Sequence changes in a minibinder against a DUF4399 protein

The target is a bacterial DUF4399 domain-containing protein. The site is a stretch of beta strands and neighbouring loops, with aromatic and aliphatic side chains as well as several charged ones.

Target sequence: MDNYIPSAKDIIGASPLFAIDNEAPAKLIVDPPLPEPLAQGRVFIQYRTENLRLLPVFGKGALDVSPRIGHIHITVDDAPWHFVDSSGETIILVGLEPGPHKVLIELADPMHKVITSETVKFTLPDPKKS

The binder is a 76-residue miniprotein, starting as: QRNHDELQIYEAGGIRVEFQGDYLPITVTGATDAAIREMKAQIREFVEDMGFSERELRLAHRFLESEVYRWRLRNQ

Predicted structure:
Amino acid sequence: MDNYIPSAKDIIGASPLFAIDNEAPAKLIVDPPLPEPLAQGRVFIQYRTENLRLLPVFGKGALDVSPRIGHIHITVDDAPWHFVDSSGETIILVGLEPGPHKVLIELADPMHKVITSETVKFTLPDPKKS
Amino acid sequence: QRNHDELQIYEAGGIRVEFQGDYLPITVTGATDAAIREMKAQIREFVEDMGFSERELRLAHRFLESEVYRWRLRNQ
């Protein structure tokens, strides 16, 4: 419906140089790990975002882009570093040891500032006990 | 010890790993056994230079393996 440039007042609000604070808050929605892969020792965590586009675009200039851009950080078991993903594809973790684990998923802006986060906890089966 | 903020980029075949501070982005567009072995060695060198433990190295290697696994599923 909005294929044409509206009035000058409407256009001024749509500039990519305007502050991101006119957008609804970004949301991160994370599902529990899929049960069938989990039973096989594989962690499949689906997630999505609202009011933020997942794109591999970083740096101070990307903070000014509308609609908002960002990515996620993935930290396994309080590791001192994290992985970055911008694809929106299922998070997959293989080869983790049997027992309890946690995965911190952080939604971040292009300067890696954390907006919000979710922690997913699960237990991987011990193949020797089956 | 290396500067924590220094960007280091390693490529082996279709595997690209960027090390910068606490970030470890991995991109896979292709993976052979040789490329995976080479990248694991590069990750070990980085992890050791930063003074991280063997447990932390194993987690980094597991993430590489996880990204390779995800790529293989995407390209079946």
């Amino acid at each position: 419906m909005d294929n044409y440039i509206p009035s000058a007042k409407d256009i001024i609000g749509a500039s990519p140089l305007f502050a991101i604070d006119n957008e609804a808050p970004a949301k991160l929605i994370v599902d529990p790990p899929l049960p069938e892969p989990l039973a096989q020792g594989r962690v499949f965590i689906q997630y999505r975002t609202e009011n933020l586009r997942l794109l591999p675009v970083f740096g101070k200039g990307a903070l000014d882009v509308s609609p908002r851009i960002g990515h996620i950080h993935i930290t396994v078991d309080d590791a001192p570093w994290h992985f970055v993903d911008s694809s929106g594809e299922t998070i997959i973790l293989v080869g983790l040891e049997p027992g309890p684990h946690k995965v911190l998923i952080e939604l971040a802006d292009p300067m890696h500032k954390v907006i919000t986060s979710e922690t997913v906890k699960f237990t991987l089966p011990d193949p020797k006990k089956s | 010890q290396r500067n924590h903020d220094e960007l280091q980029i390693y490529e082996a075949g279709g595997i690209r790993v960027e090390f910068q501070g606490d970030y470890l982005p991995i991109t896979v567009t292709g993976a052979t056994d040789a490329a995976i072995r080479e990248m694991k060695a590069q990750i070990r060198e980085f992890v050791e230079d930063m003074g991280f433990s063997e447990r932390e190295l194993r987690l980094a290697h597991r993430f590489l393996e996880s990204e390779v696994y995800r790529w293989r599923l995407r390209n079946q």

At the start, the binder's third strand and the loop before it form backbone hydrogen bonds with target His82, while its second helix runs from target Pro80 and Trp81 across to Arg42 and Phe44. All structures and mutation effects here are computed predictions, not measurements. Each round mutates the best binder so far, called the incumbent, and is judged against it.

1. The L24H variant is predicted to bind about as tightly as the incumbent. Leu24, in the binder's third strand, lies against target Trp81 and Phe83 and hydrogen bonds to the backbone of His82. Histidine keeps all these partners, suggesting that its ring can cover much the same surface. New contacts elsewhere, including one between binder Ile26 and target Phe83, bring no net benefit, and leucine stays.

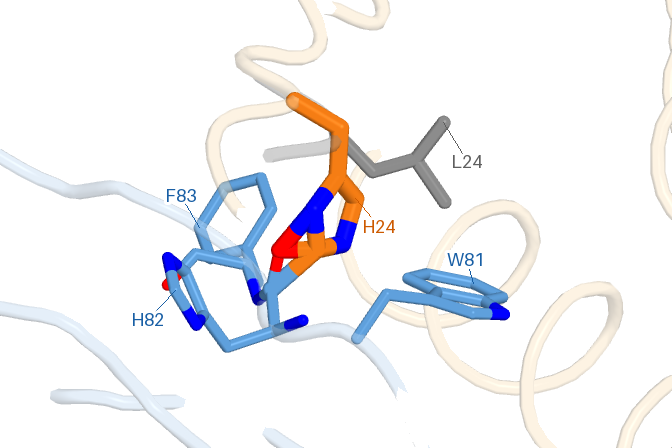
L24H beside target Trp81, His82 and Phe83, with the old side chain gray, the new one orange and target residues blue. Each close-up shows one of several predicted models, with close polar atoms joined by dashes; a bond that most other predictions lack is treated as absent in the text.

2. With A60G, predicted binding deteriorates sharply. Ala60, in the binder's second helix, rests its methyl group on target Trp81. The glycine variant cannot be placed reliably on the target, so its contacts are unknown. Losing the methyl may both leave a gap and destabilize the helix, since glycine makes a backbone more flexible. Alanine is retained.

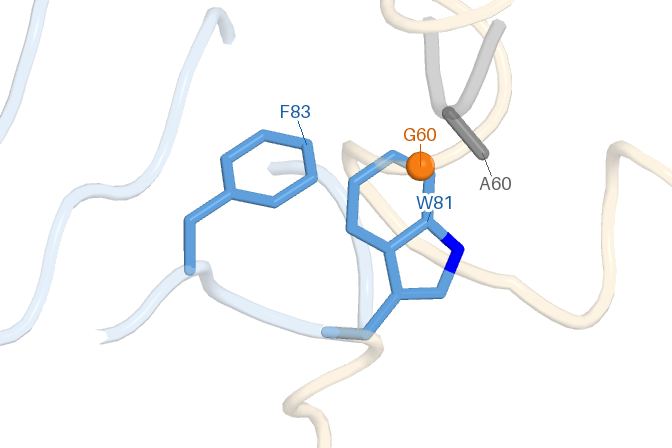
A60G near target Trp81 and Phe83, with the variant laid onto the earlier design's pose.

3. If F46W is introduced, the target is expected to find the binder a tighter partner. Phe46, in the binder's first helix, has no consistent contact with the target, whereas tryptophan reaches target Trp81. The larger indole probably spans a gap that a phenyl ring cannot. F46W is carried forward.

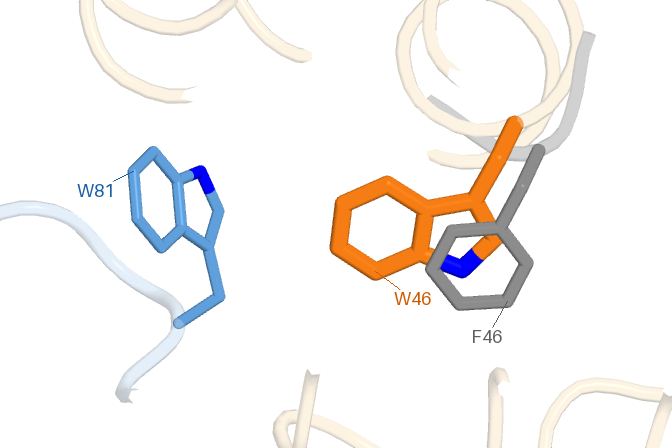
F46W shown with target Trp81.

4. The E56D variant is predicted to bind more tightly than the incumbent. Glu56, in the binder's second helix, touches target Pro80. Aspartate preserves that contact and adds a backbone hydrogen bond to target Trp81, although binder Arg58 loses its salt bridge to target Glu97. The charge is unchanged, so the shorter side chain may simply let the helix settle closer. E56D is kept.

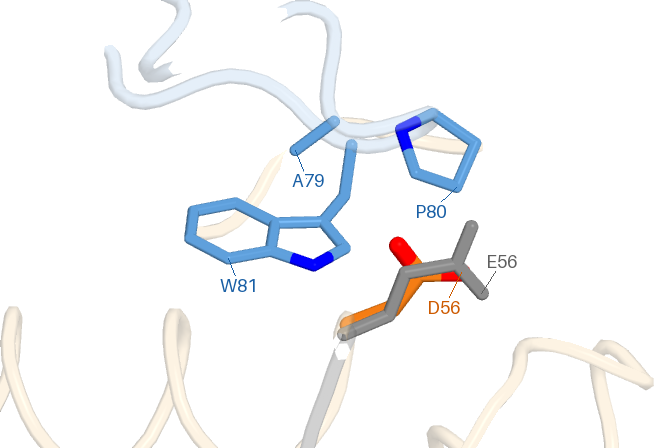
E56D with target Ala79, Pro80 and Trp81.

5. With F63V, computed binding improves. Phe63, in the binder's second helix, meets only target Phe83, while valine touches both Trp81 and Phe83. A compact, branched group may fit these rings better than another bulky ring does. Binder Asp22 loses a hydrogen bond to target His82, and binder Tyr23 loses contact with target Val84, but F63V joins the incumbent.

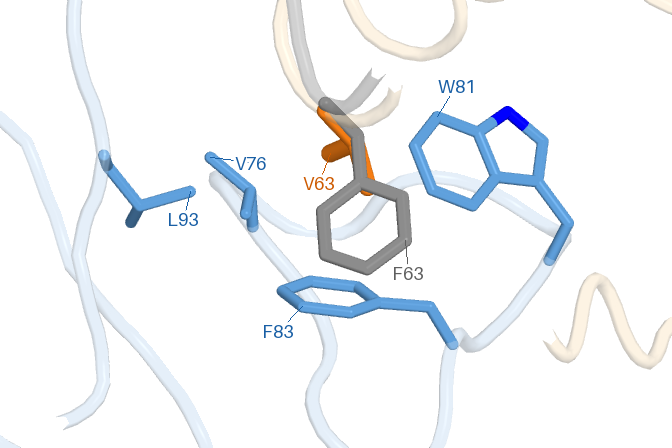
F63V among target Val76, Trp81, Phe83 and Leu93.

6. Introducing D22S/F52L is expected to make the binder a looser partner. Both positions lie in binder loops. Ser22 keeps the backbone bond to target His82 and gains contact with Trp81. Binder Phe52 covers target Pro80 and Trp81, but leucine reaches only Pro80, and binder Asp56 loses its backbone bond to Trp81. The missing ring is a plausible cause, though this pair alone cannot assign blame. Neither mutation is kept.

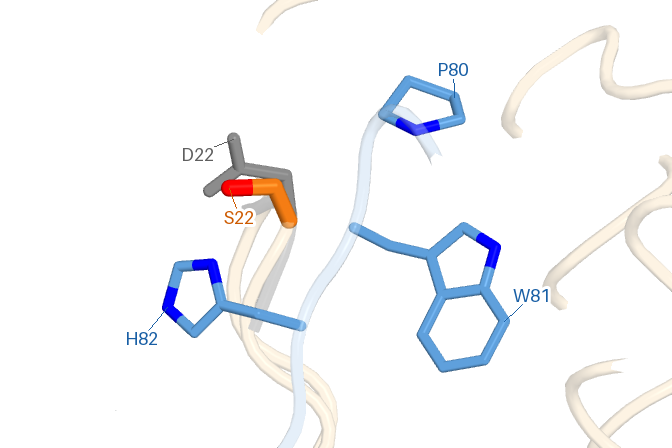
D22S with target Pro80, Trp81 and His82.

7. The E67F variant is modelled as binding about as tightly as the incumbent. Glu67, in the binder's second helix, only grazes target Phe83, whereas phenylalanine rests against it. Pairing aromatic rings looks sensible, but the added contact yields no clear advantage here, and glutamate remains.

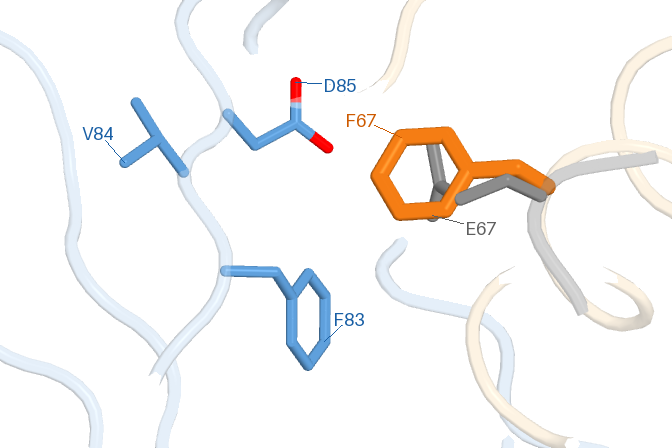
E67F near target Phe83, Val84 and Asp85.

8. With Y23A, predicted binding improves. Tyr23, in the binder's third strand, touches target His73, His82 and His112, while alanine retains only His82. The contacts do not explain the gain, though the large ring may be awkward to accommodate among the histidines. Y23A is carried forward.

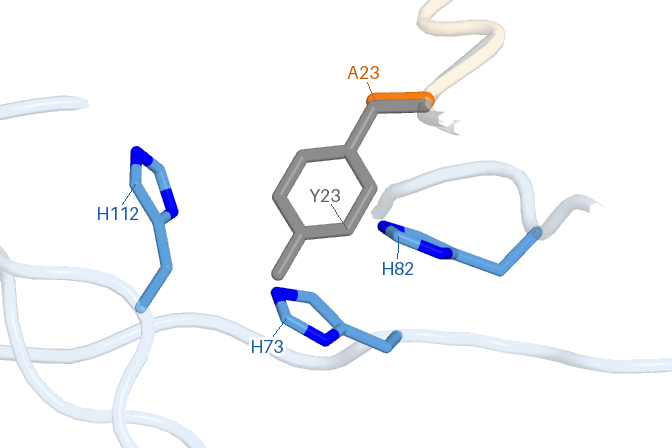
Y23A with target His73, His82 and His112.

9. If L24V is built in, the target is expected to hold the binder more loosely. Valine maintains the strand's backbone bond to target His82 but loses leucine's contact with Trp81. Valine generally suits strands, yet it is shorter than both leucine and the tolerated histidine, so reach seems to matter here. Leucine stays.

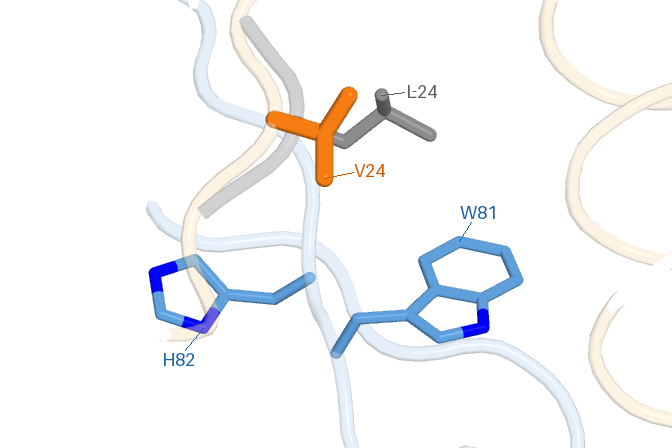
L24V beside target Trp81 and His82.

10. The F52D variant is predicted to bind far less tightly than the incumbent. Aspartate in this binder loop still touches target Pro80 but gives up Trp81, and binder Asp56 loses its backbone bond to that tryptophan. The same losses accompany leucine in round 6. Placing a charge against a nonpolar surface probably adds a further cost, and phenylalanine is retained.

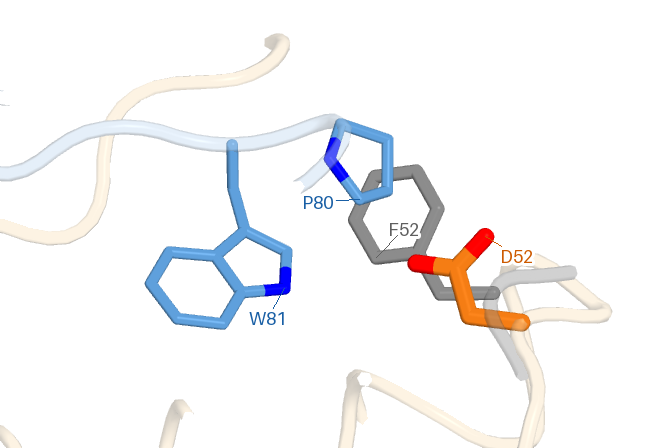
F52D with target Pro80 and Trp81.

11. With D56N, computed binding holds steady. Asparagine reproduces aspartate's contact with target Pro80 and its backbone bond to Trp81. The two are similar in size and both shorter than glutamate, which suggests that length matters more than charge at this helix position. The incumbent keeps aspartate.

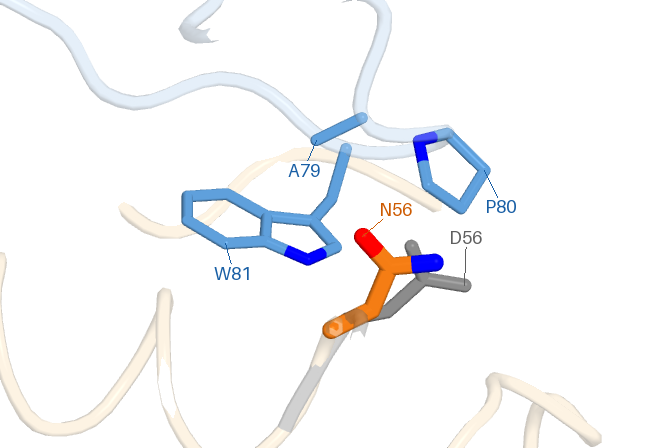
D56N near target Ala79, Pro80 and Trp81.

12. Introducing L59Q is expected to make the binder a much looser partner. Leu59, in the binder's second helix, lies against target Trp81. Glutamine keeps that contact, touches target Val76 and hydrogen bonds to Asp77, while binder Arg62 gains contacts with target Leu96 and Glu97. These gains do not account for the result; stripping water from an amide in nonpolar surroundings may cost more than they repay. Leucine stays.

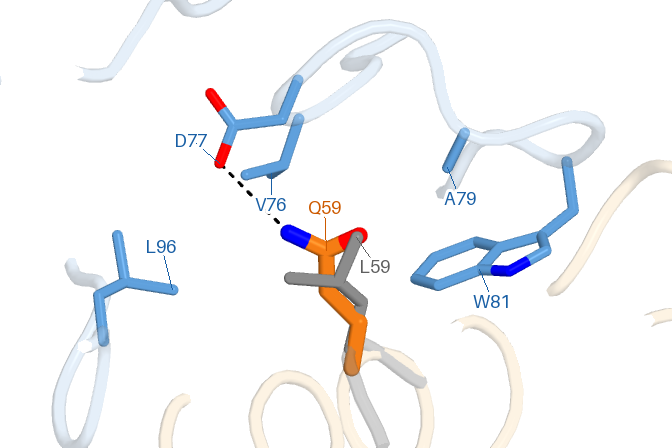
L59Q among target Val76, Asp77, Ala79, Trp81 and Leu96.

13. The D22S variant is predicted to bind about as tightly as the incumbent. This binder loop residue bonds to target His82 backbone to backbone, which serine does as readily as aspartate. That points to F52L as the likely liability in round 6, although the background now includes Y23A. Aspartate remains.

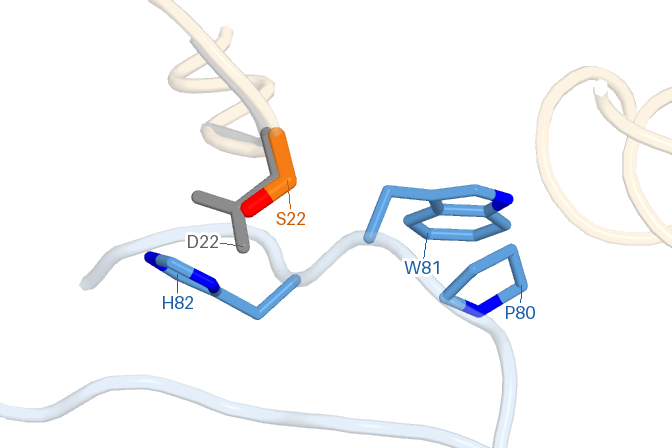
D22S beside target Pro80, Trp81 and His82.

14. With A23Y/W46F, modelled binding deteriorates greatly. Binder Tyr23 regains contact with target His112, while binder Phe46 no longer holds target Trp81. The pair undoes rounds 8 and 3, and the decline agrees with those separate results, though it cannot be apportioned between the mutations. The incumbent keeps Ala23 and Trp46.

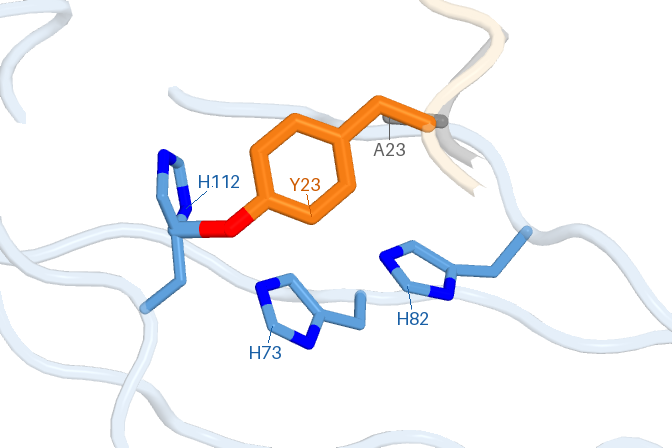
A23Y with target His73, His82 and His112.

15. If P25A/E67F is introduced, the target is expected to find a tighter partner. Pro25, in the binder's third strand, rests on target Val84, which alanine only brushes. However, binder Leu24 gains a backbone bond to target Val84 and contact with Phe83, a ring that binder Phe67 also engages. Binder Asp22 now touches target Trp81, while binder Asp56 loses its backbone bond to it. Removing proline may free the strand to pair further along the target. E67F alone makes little difference in round 7, but P25A is untested alone, so the gain belongs to the pair. Both are kept.

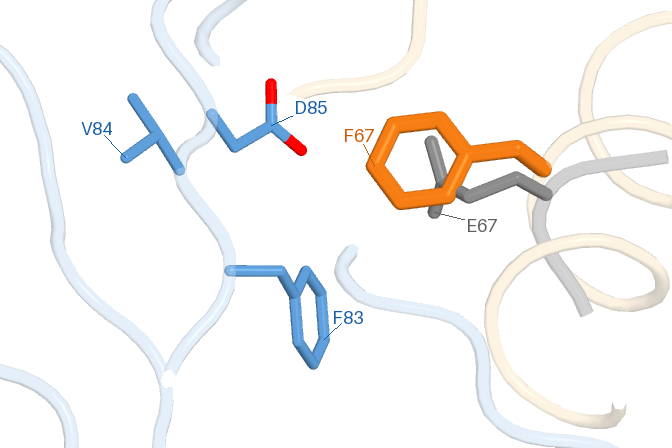
E67F with target Phe83, Val84 and Asp85.

16. The D22N variant is predicted to bind about as tightly as the incumbent. Asparagine preserves this binder loop's contact with target Trp81 and backbone bond to His82, and adds a hydrogen bond to the backbone of target Pro80. The new bond may merely replace one with water. Aspartate stays.

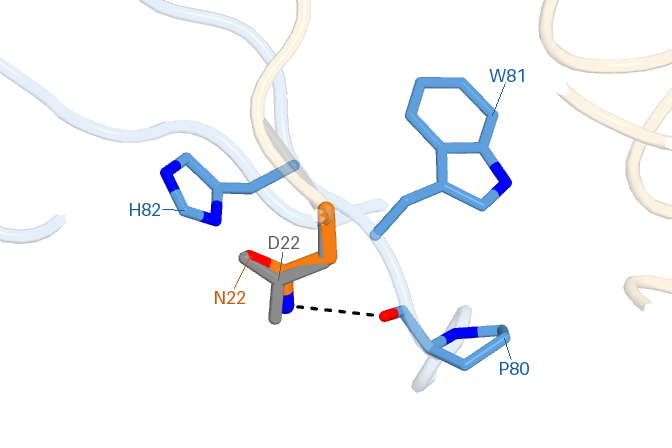
D22N near target Pro80, Trp81 and His82.

The best design overall is the round 15 variant, carrying Y23A/P25A/F46W/E56D/F63V/E67F. It is predicted to bind far better than the start, with a confidently modelled interface.

Final sequence: QRNHDELQIYEAGGIRVEFQGDALAITVTGATDAAIREMKAQIREWVEDMGFSERDLRLAHRVLESFVYRWRLRNQ

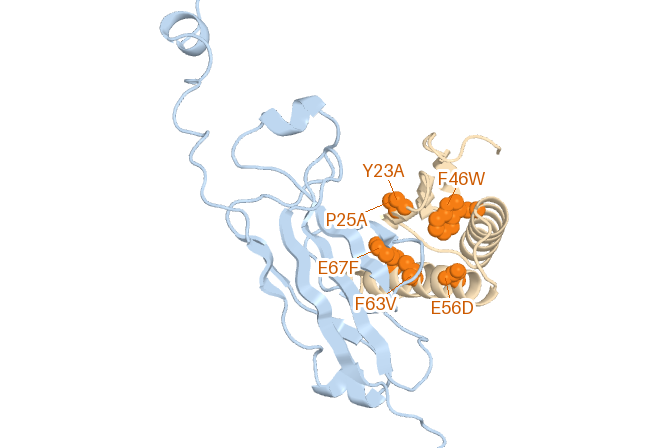
The final complex, with the target pale blue, the binder pale orange and side chains that differ from the start as orange spheres.

The predictions favor, above all, a close and largely nonpolar enclosure of target Trp81. On the binder, that means tryptophan at 46, phenylalanine at 52, leucine at 59, alanine at 60, a compact valine at 63 and a short aspartate or asparagine at 56. They also favor backbone pairing with target His82 and Val84, with a small binder residue at 23 and enough reach at 24 to meet Trp81. Alanine at binder position 25 is favored together with phenylalanine at 67, while position 22 accepts several small polar residues.

The rest of the binder's second helix completes the modelled interface. Its Tyr69 and Leu73 cover target Phe44, its Ser66 bonds to the backbone of target Val94, and its Arg58, Arg70 and Arg74 pair with the target's acidic side chains, though no round tests these positions. The binder changes to avoid, according to the predictions, are glycine at 60, glutamine at 59, valine at 24, tyrosine at 23 and loss of the ring at 52, even where the replacement makes more contacts.